The target is a DUF2187 domain-containing protein from Lactobacillaceae, and the sequence used may represent a single domain of it.

Target sequence: METNFQIGDRVACDKFASMSHDFVGSIERIYENSAVVEIIEHHKDDNVAVTDFHNRTVVSLKHMKKITA

The starting binder is a helical minibinder of 77 residues: SRARELLSLYKIQMKVLLRKVRELGIPFSDVSGKVSEFRRVARKVERSKNPNKLISELWSAFFDFQDDLYMIMEAMQ

Folding the sequences together gives this model.
């Protein structure tokens, strides 16, 4: 489990019940066990969910990995 | 009001998840216990004078539900 996340990190997020496919987000806020991520890349099948989320979702830190460019 | 902001996001995510429950034909009885627990904790946050102390409890209640639903969805393959 990665423990060095910070605001602005680009993260690969595992799919979960409300997102049918893996997606890419940018960390907007960090909590003890989760982060609010702005969704920046997502599969078209998740368009409705992303719209309902207003492009933001809460993701467990266990289910994200930092993307290093 | 970090707890209030977070609760607002979880309520939106609950709405999406409950839509999936209906769309996938999952009996509500399979998830109703965890939905009720989330709603109980949500009311706690709404009534609390110090809701930020409840963020971990809110997080746990939401993710317990999401994890259960995810396992059900995986089993439906």
């Amino acid at each position: 489990m990665e423990t060095n996340f910070q605001i602005g990190d680009r993260v690969a997020c595992d799919k979960f019940a409300s997102m049918s496919h893996d997606f890419v987000g940018s960390i907007e806020r960090i909590y003890e066990n989760s982060a609010v991520v702005e969704i920046i890349e997502h599969h078209k099948d998740d368009n409705v969910a992303v719209t309902d989320f207003h492009n933001r979702t809460v993701v467990s830190l266990k289910h994200m990995k930092k993307i290093t460019a | 009001s970090r707890a209030r902001e977070l609760l607002s996001l979880y309520k939106i995510q609950m709405k999406v998840l409950l839509r999936k429950v209906r769309e996938l034909g999952i009996p509500f009885s399979d998830v109703s216990g965890k939905v009720s627990e989330f709603r109980r904790v949500a009311r706690k946050v709404e009534r609390s004078k110090n809701p930020n102390k409840l963020i971990s409890e809110l997080w746990s209640a939401f993710f317990d539900f999401q994890d259960d639903l995810y396992m059900i969805m995986e089993a439906m393959q």

The site on the target includes a loop around Phe16, Ala17 and Ser18, a stretch from Arg29 to Val36, the helical residues Asp52 and Phe53, and a strand from Arg56 to Ser60. All structures and binding outcomes here are computational estimates, not measurements. Each design adds two binder mutations to the best design so far. Initially this is the starting binder, which cannot be placed reliably on the target.

The first design models L9F in helix 1 with S56A in helix 3, and the pair appears to impair binding. One enlarges a hydrophobic side chain and the other removes a hydroxyl, but neither design has a reliable pose to explain the decline.

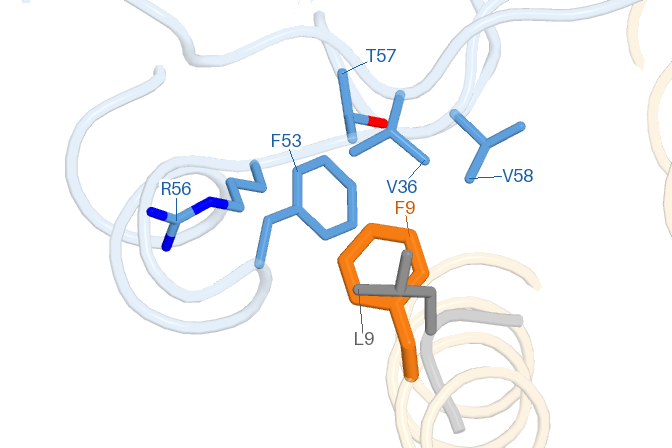
L9F near target Val36, Phe53 and Val58, with the old side chain gray, the new one orange and target residues blue. Here and below, any dashes link polar atoms that lie close in one sampled model; a bond that most other predictions lack is treated as absent in the text.

Should the binder carry Q13Y and K20W, its affinity is predicted to fall. Two polar residues of helix 1 become aromatic. The placement remains uncertain, so no contact can be blamed.

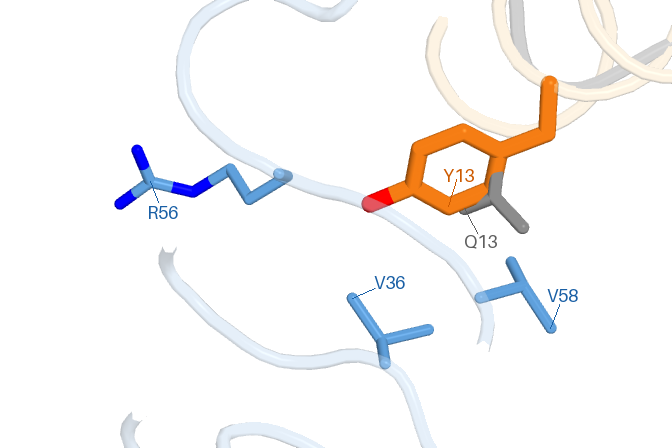
Q13Y near target Val36, Arg56 and Val58, with the old binder superimposed on the new pose.

For E5T with Q66E, the prediction is an improvement over the starting binder. A defined pose emerges, in which Glu66 of helix 3 lies against target Phe16 and Ala17 and hydrogen bonds to the Ala17 and Ser18 backbone and the Ser18 side chain. A carboxylate suits a loop offering amide and hydroxyl donors. Binder Thr5 makes no persistent contact, though its contribution cannot be separated out. Both mutations are kept.

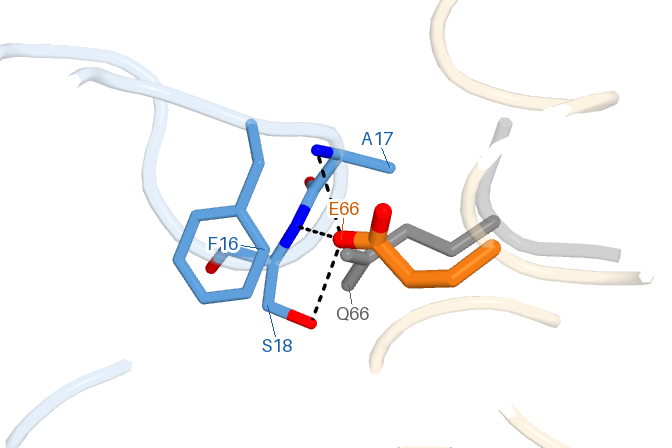
Q66E beside target Phe16, Ala17 and Ser18.

Predicted affinity for the L6F and Q13M variant goes down sharply, and the pose becomes unreliable. In helix 1, Leu6 had rested on target Tyr31 and Val58, while Gln13 had hydrogen bonded to target Ser18, Thr57 and the Val58 backbone. Methionine cannot reproduce that network, and phenylalanine may crowd the space leucine filled.

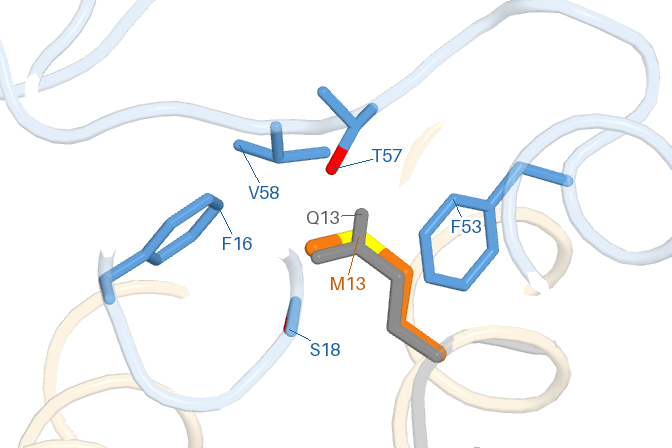
Q13M superimposed on the earlier pose, among target Ser18, Phe53, Thr57 and Val58.

As a result of R19K and Y70Q, predicted affinity is lost. Lysine fails to maintain the salt bridge from binder Arg19 to target Asp52. In helix 3, Gln70 trades tyrosine's packing against target Lys15, Phe16 and Ala17 for a hydrogen bond to the Ala17 backbone. A new bond from binder Trp59 to the target Asn33 backbone apparently does not compensate.

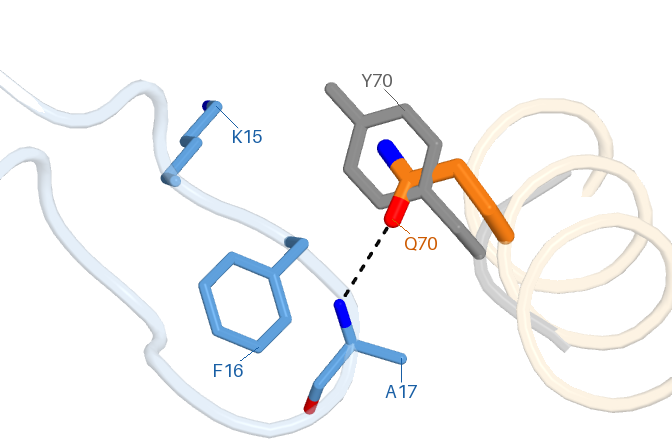
Y70Q beside target Lys15, Phe16 and Ala17.

The affinity of the D67E and Y70Q variant is estimated to be lower than that of the best design so far. Binder Glu67 only grazes target His63. Gln70 this time retains contact with target Phe16 and Ala17 but again loses Lys15. The two declines suggest that an aromatic ring covers this loop better, although neither isolates Y70Q.

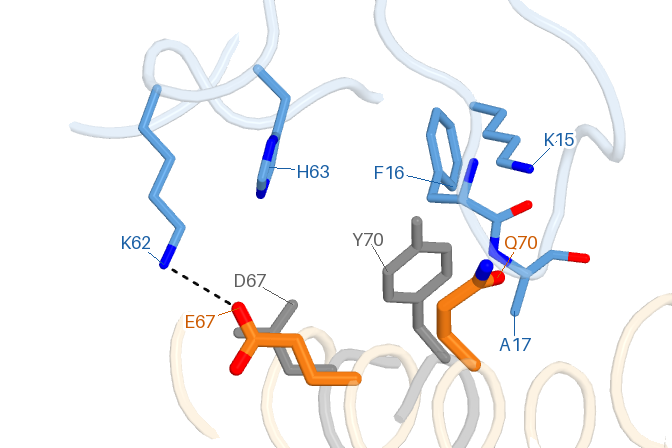
Y70Q and D67E with target Lys15, Phe16, Ala17, Lys62 and His63.

Modeled next are I12R and F63N, which appear to impair binding severely and leave no dependable pose. Binder Ile12 had packed against target Phe53, and binder Phe63 against target Phe16, Val58 and Val59. Polar replacements are probably poor partners for these hydrophobic surfaces.

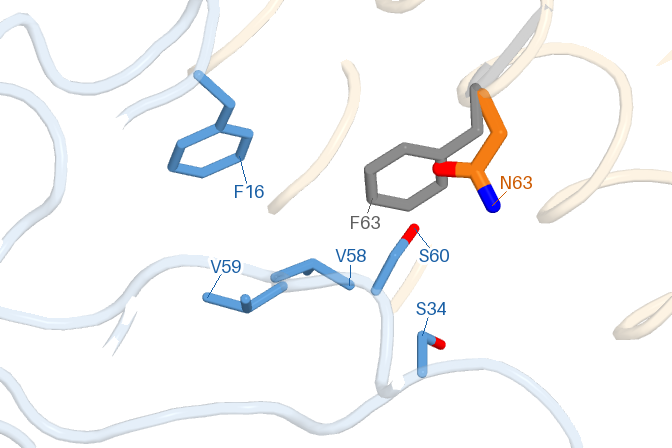
F63N superimposed on the earlier pose, near target Phe16, Val58 and Val59.

Should the binder carry R2E and D30E, its affinity is expected to rise. Arg2, at the start of helix 1, had placed a positive charge near target Arg29. Glutamate removes that repulsion and hydrogen bonds to target Tyr31. This is the likelier source of the gain, since position 30 in helix 2 makes no lasting target contact before or after. Both mutations are carried forward.

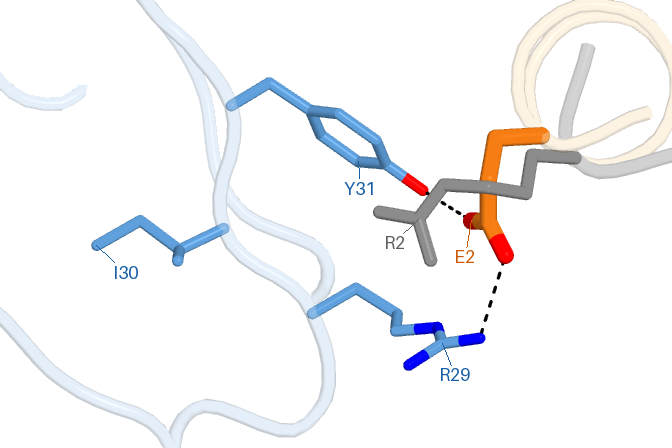
R2E beside target Arg29, Ile30 and Tyr31.

For R19H with F63N, the prediction is a decline from the best design so far. The salt bridge to target Asp52 disappears, and binder position 63 exchanges hydrophobic packing for a hydrogen bond to target Lys62. Binder Asp67 gains a salt bridge to that lysine, but Glu66 and Tyr70 each lose a contact with target Ala17.

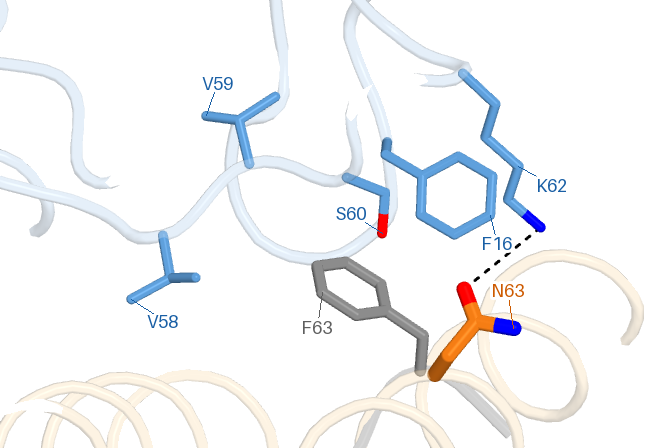
F63N among target Phe16, Val58, Val59 and Lys62.

Predicted affinity for the L9F and E66D variant goes up substantially. Binder Phe9 keeps leucine's contacts with target Val36 and Val58 and extends to Arg56, while the shorter Asp66 preserves glutamate's interactions with the target loop. Binder Thr5 now also touches target Arg29. Broader coverage of the strands and a less flexible carboxylate may both help, and both mutations are kept. L9F fared worse alongside S56A in the starting binder, so its value may depend on context.

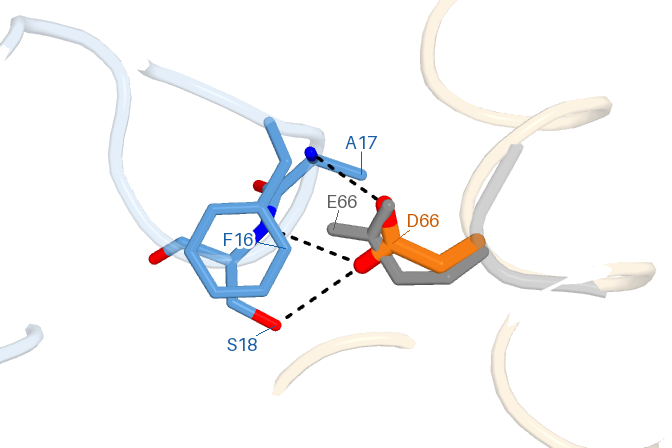
E66D beside target Phe16, Ala17 and Ser18.

As a result of L6R and I12T, much predicted affinity is lost, along with a reliable pose. Arginine puts a charge where leucine met target Tyr31 and Val58, and threonine offers target Phe53 less nonpolar surface. Either could undermine the packing of helix 1.

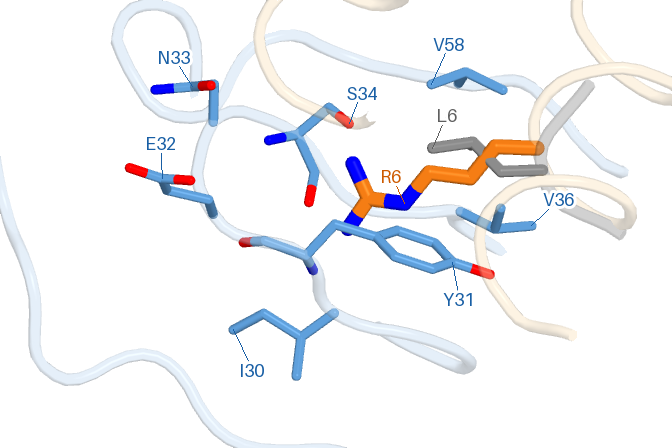
L6R superimposed on the earlier pose, near target Tyr31, Val36 and Val58.

The affinity of the L17I and W59R variant is estimated to be far lower than that of the best design so far, and its placement is uncertain. Binder Leu17 had touched target Ala17 and Ser18, while Trp59 in helix 3 had lain against target Asn33 and hydrogen bonded to Ser60. Isoleucine's different branching and the loss of the indole ring may each spoil the fit.

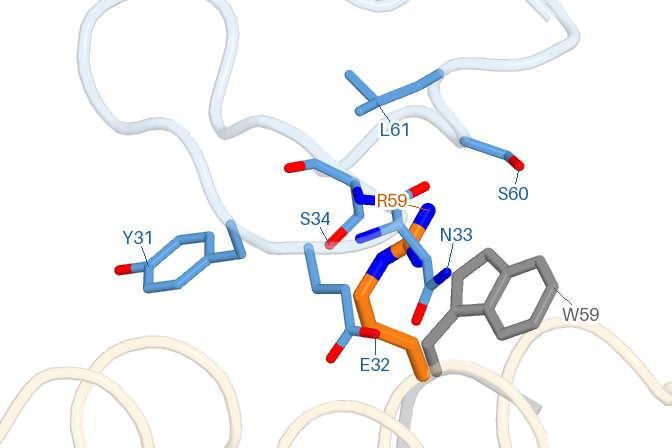
W59R superimposed on the earlier pose, near target Glu32, Asn33 and Ser60.

When T5M and I12W are modeled, they appear to impair binding greatly. Binder Met5 still touches target Arg29, but the salt bridge that binder Glu2 had formed with that arginine is gone. Binder Trp12 leaves target Phe53 for His54 and the Asp52 backbone, suggesting that it is too large for isoleucine's place.

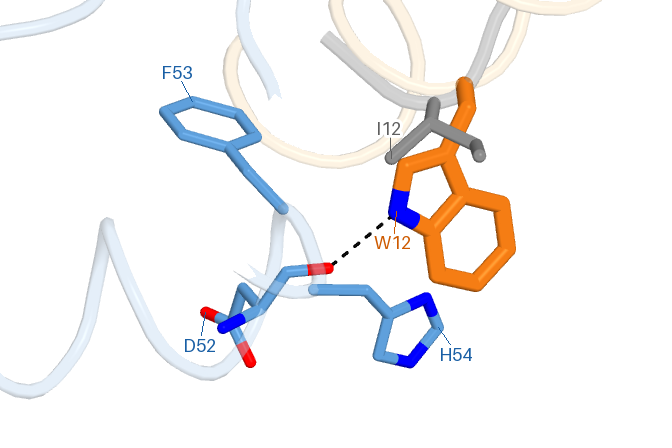
I12W beside target Asp52, Phe53 and His54.

Should the binder carry T5E and W59E, its affinity is predicted to fall. Binder Glu5 gains a salt bridge to target Arg29 as Glu2 loses its own. Binder Glu59 hydrogen bonds to target Asn33 and Ser34 but sits near the negatively charged Glu32, which loses its bond to binder Ser56. Repulsion and the missing ring plausibly outweigh the added contacts.

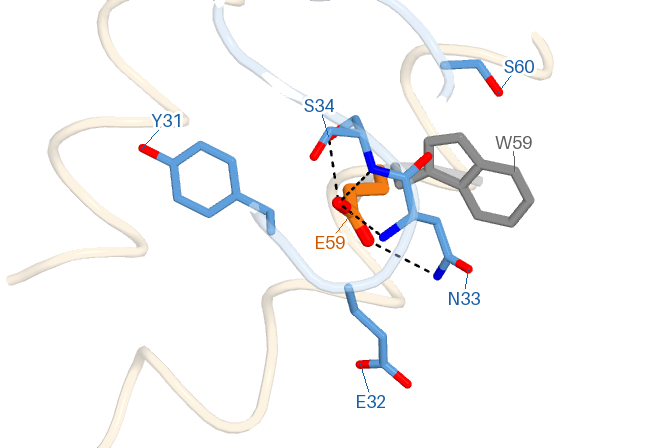
W59E among target Glu32, Asn33, Ser34 and Ser60.

For I12Y with R19K, the prediction is a steep decline. Lysine retains the salt bridge to target Asp52 here, but binder Tyr12 only brushes target Asp52 and Phe53, again suggesting a poor fit for a large ring. Binder Glu2 and Thr5 also lose their contacts with target Arg29, and Asp66 its bond to the target Ser18 backbone.

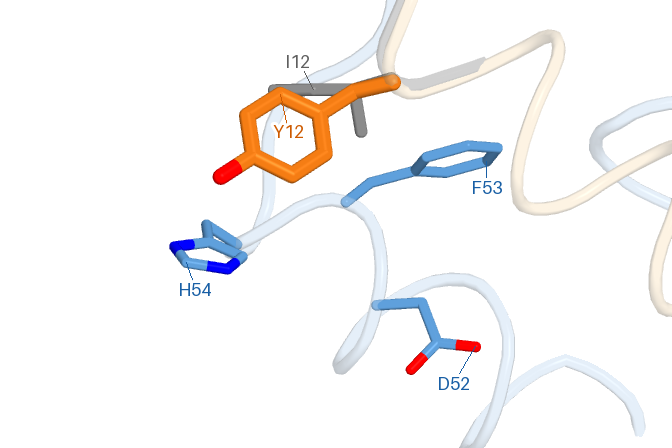
I12Y beside target Asp52, Phe53 and His54.

Predicted affinity for the L17Q and F63N variant goes down markedly. Binder Gln17 hydrogen bonds to target Ser18, and Asn63 to target Ser60, but the phenylalanine's packing is gone. Binder Gln13 also loses its bond to Ser18 and its packing against target Thr57, so the new glutamine may be competing with an existing network.

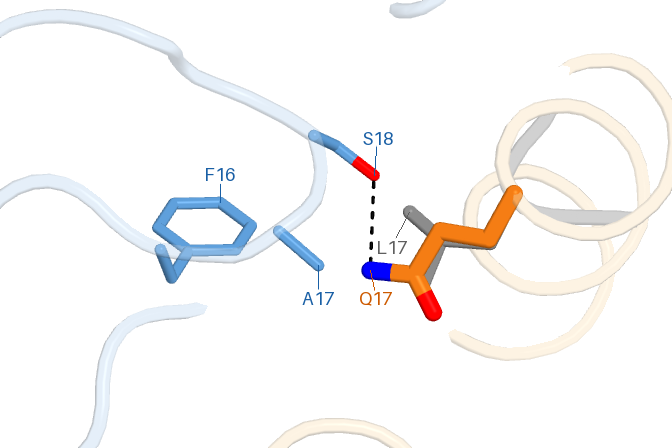
L17Q beside target Phe16, Ala17 and Ser18.

As a result of Q13M and R19Q, a great deal of predicted affinity is lost, and no trustworthy pose remains. Methionine lacks the amide with which binder Gln13 links the target's loop and strand, and neutral Gln19 cannot form a salt bridge to target Asp52. Either loss could contribute.

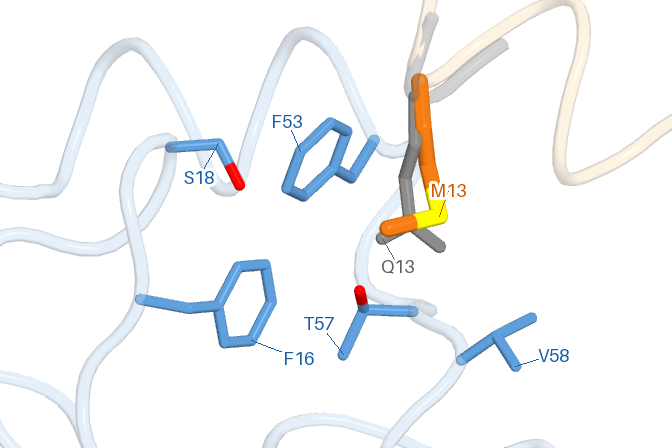
Q13M among target Ser18, Phe53, Thr57 and Val58.

The affinity of the F9L and F63Y variant is estimated to be far below that of the best design so far, with no reliable placement. Leucine gives up the ring that reached target Arg56, and tyrosine adds a hydroxyl where binder Phe63 met target Phe16, Val59 and Ser60. Earlier designs held a pose with Leu9, which casts suspicion on the hydroxyl without isolating it.

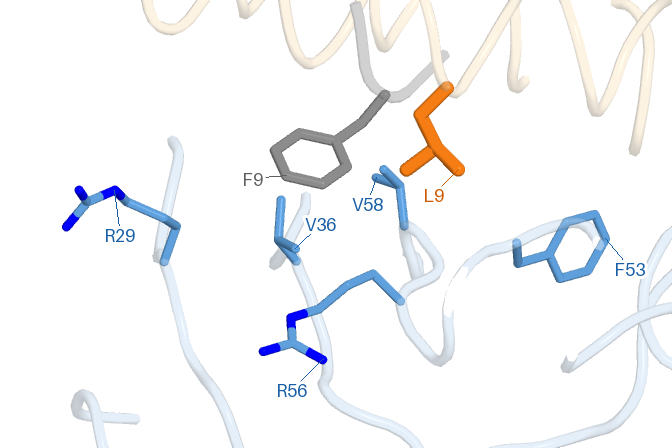
F9L near target Val36, Arg56 and Val58.

Modeled together, E2S and V16N appear to impair binding severely, leaving the pose undefined. Serine lacks the charge and reach with which binder Glu2 engaged target Arg29 and Tyr31. Asparagine puts a polar amide where binder Val16 lay against target Asp52 and Phe53, probably a poor match for the aromatic ring.

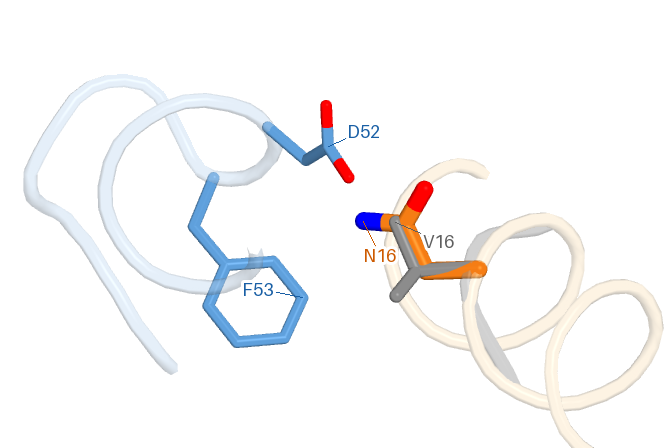
V16N superimposed on the earlier pose, beside target Asp52 and Phe53.

The best design overall is the one that introduced L9F and E66D. It differs from the start by R2E, E5T, L9F, D30E and Q66D, and is predicted to bind far better, through a confidently modeled interface on helices 1 and 3.

Final sequence: SEARTLLSFYKIQMKVLLRKVRELGIPFSEVSGKVSEFRRVARKVERSKNPNKLISELWSAFFDFDDDLYMIMEAMQ

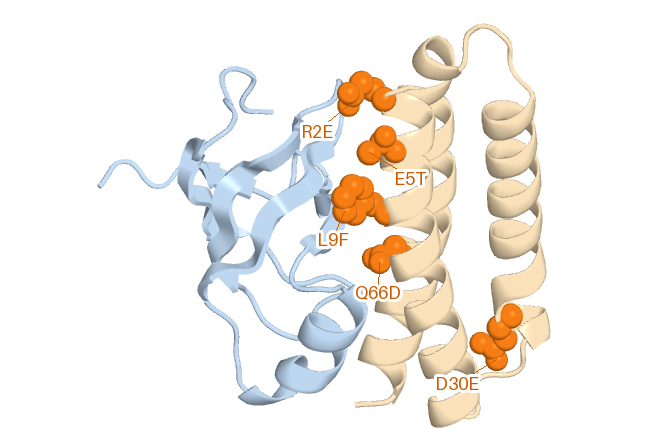
The final complex, with the target pale blue, the binder pale orange and side chains that differ from the start as orange spheres.

Because the mutations came in pairs, preferences at single positions remain inferences. The predictions favor a closely fitted hydrophobic center, with binder Leu6 and Phe9 around target Val58, binder Ile12 and Val16 on target Phe53, and binder Phe63 against target Phe16 and Val59. Aromatic rings at binder positions 59 and 70 cover the flanking loops. The favored polar groups each have specific partners: glutamine at 13 for target Ser18, Thr57 and the Val58 backbone, a carboxylate at 66 for target Ala17 and Ser18, glutamate at 2 for target Arg29 and Tyr31, and arginine at 19 for target Asp52.

The predictions disfavor like charges beside target Arg29 or Glu32, large rings at binder position 12, and polar replacements within the hydrophobic center, even when those replacements bring new hydrogen bonds.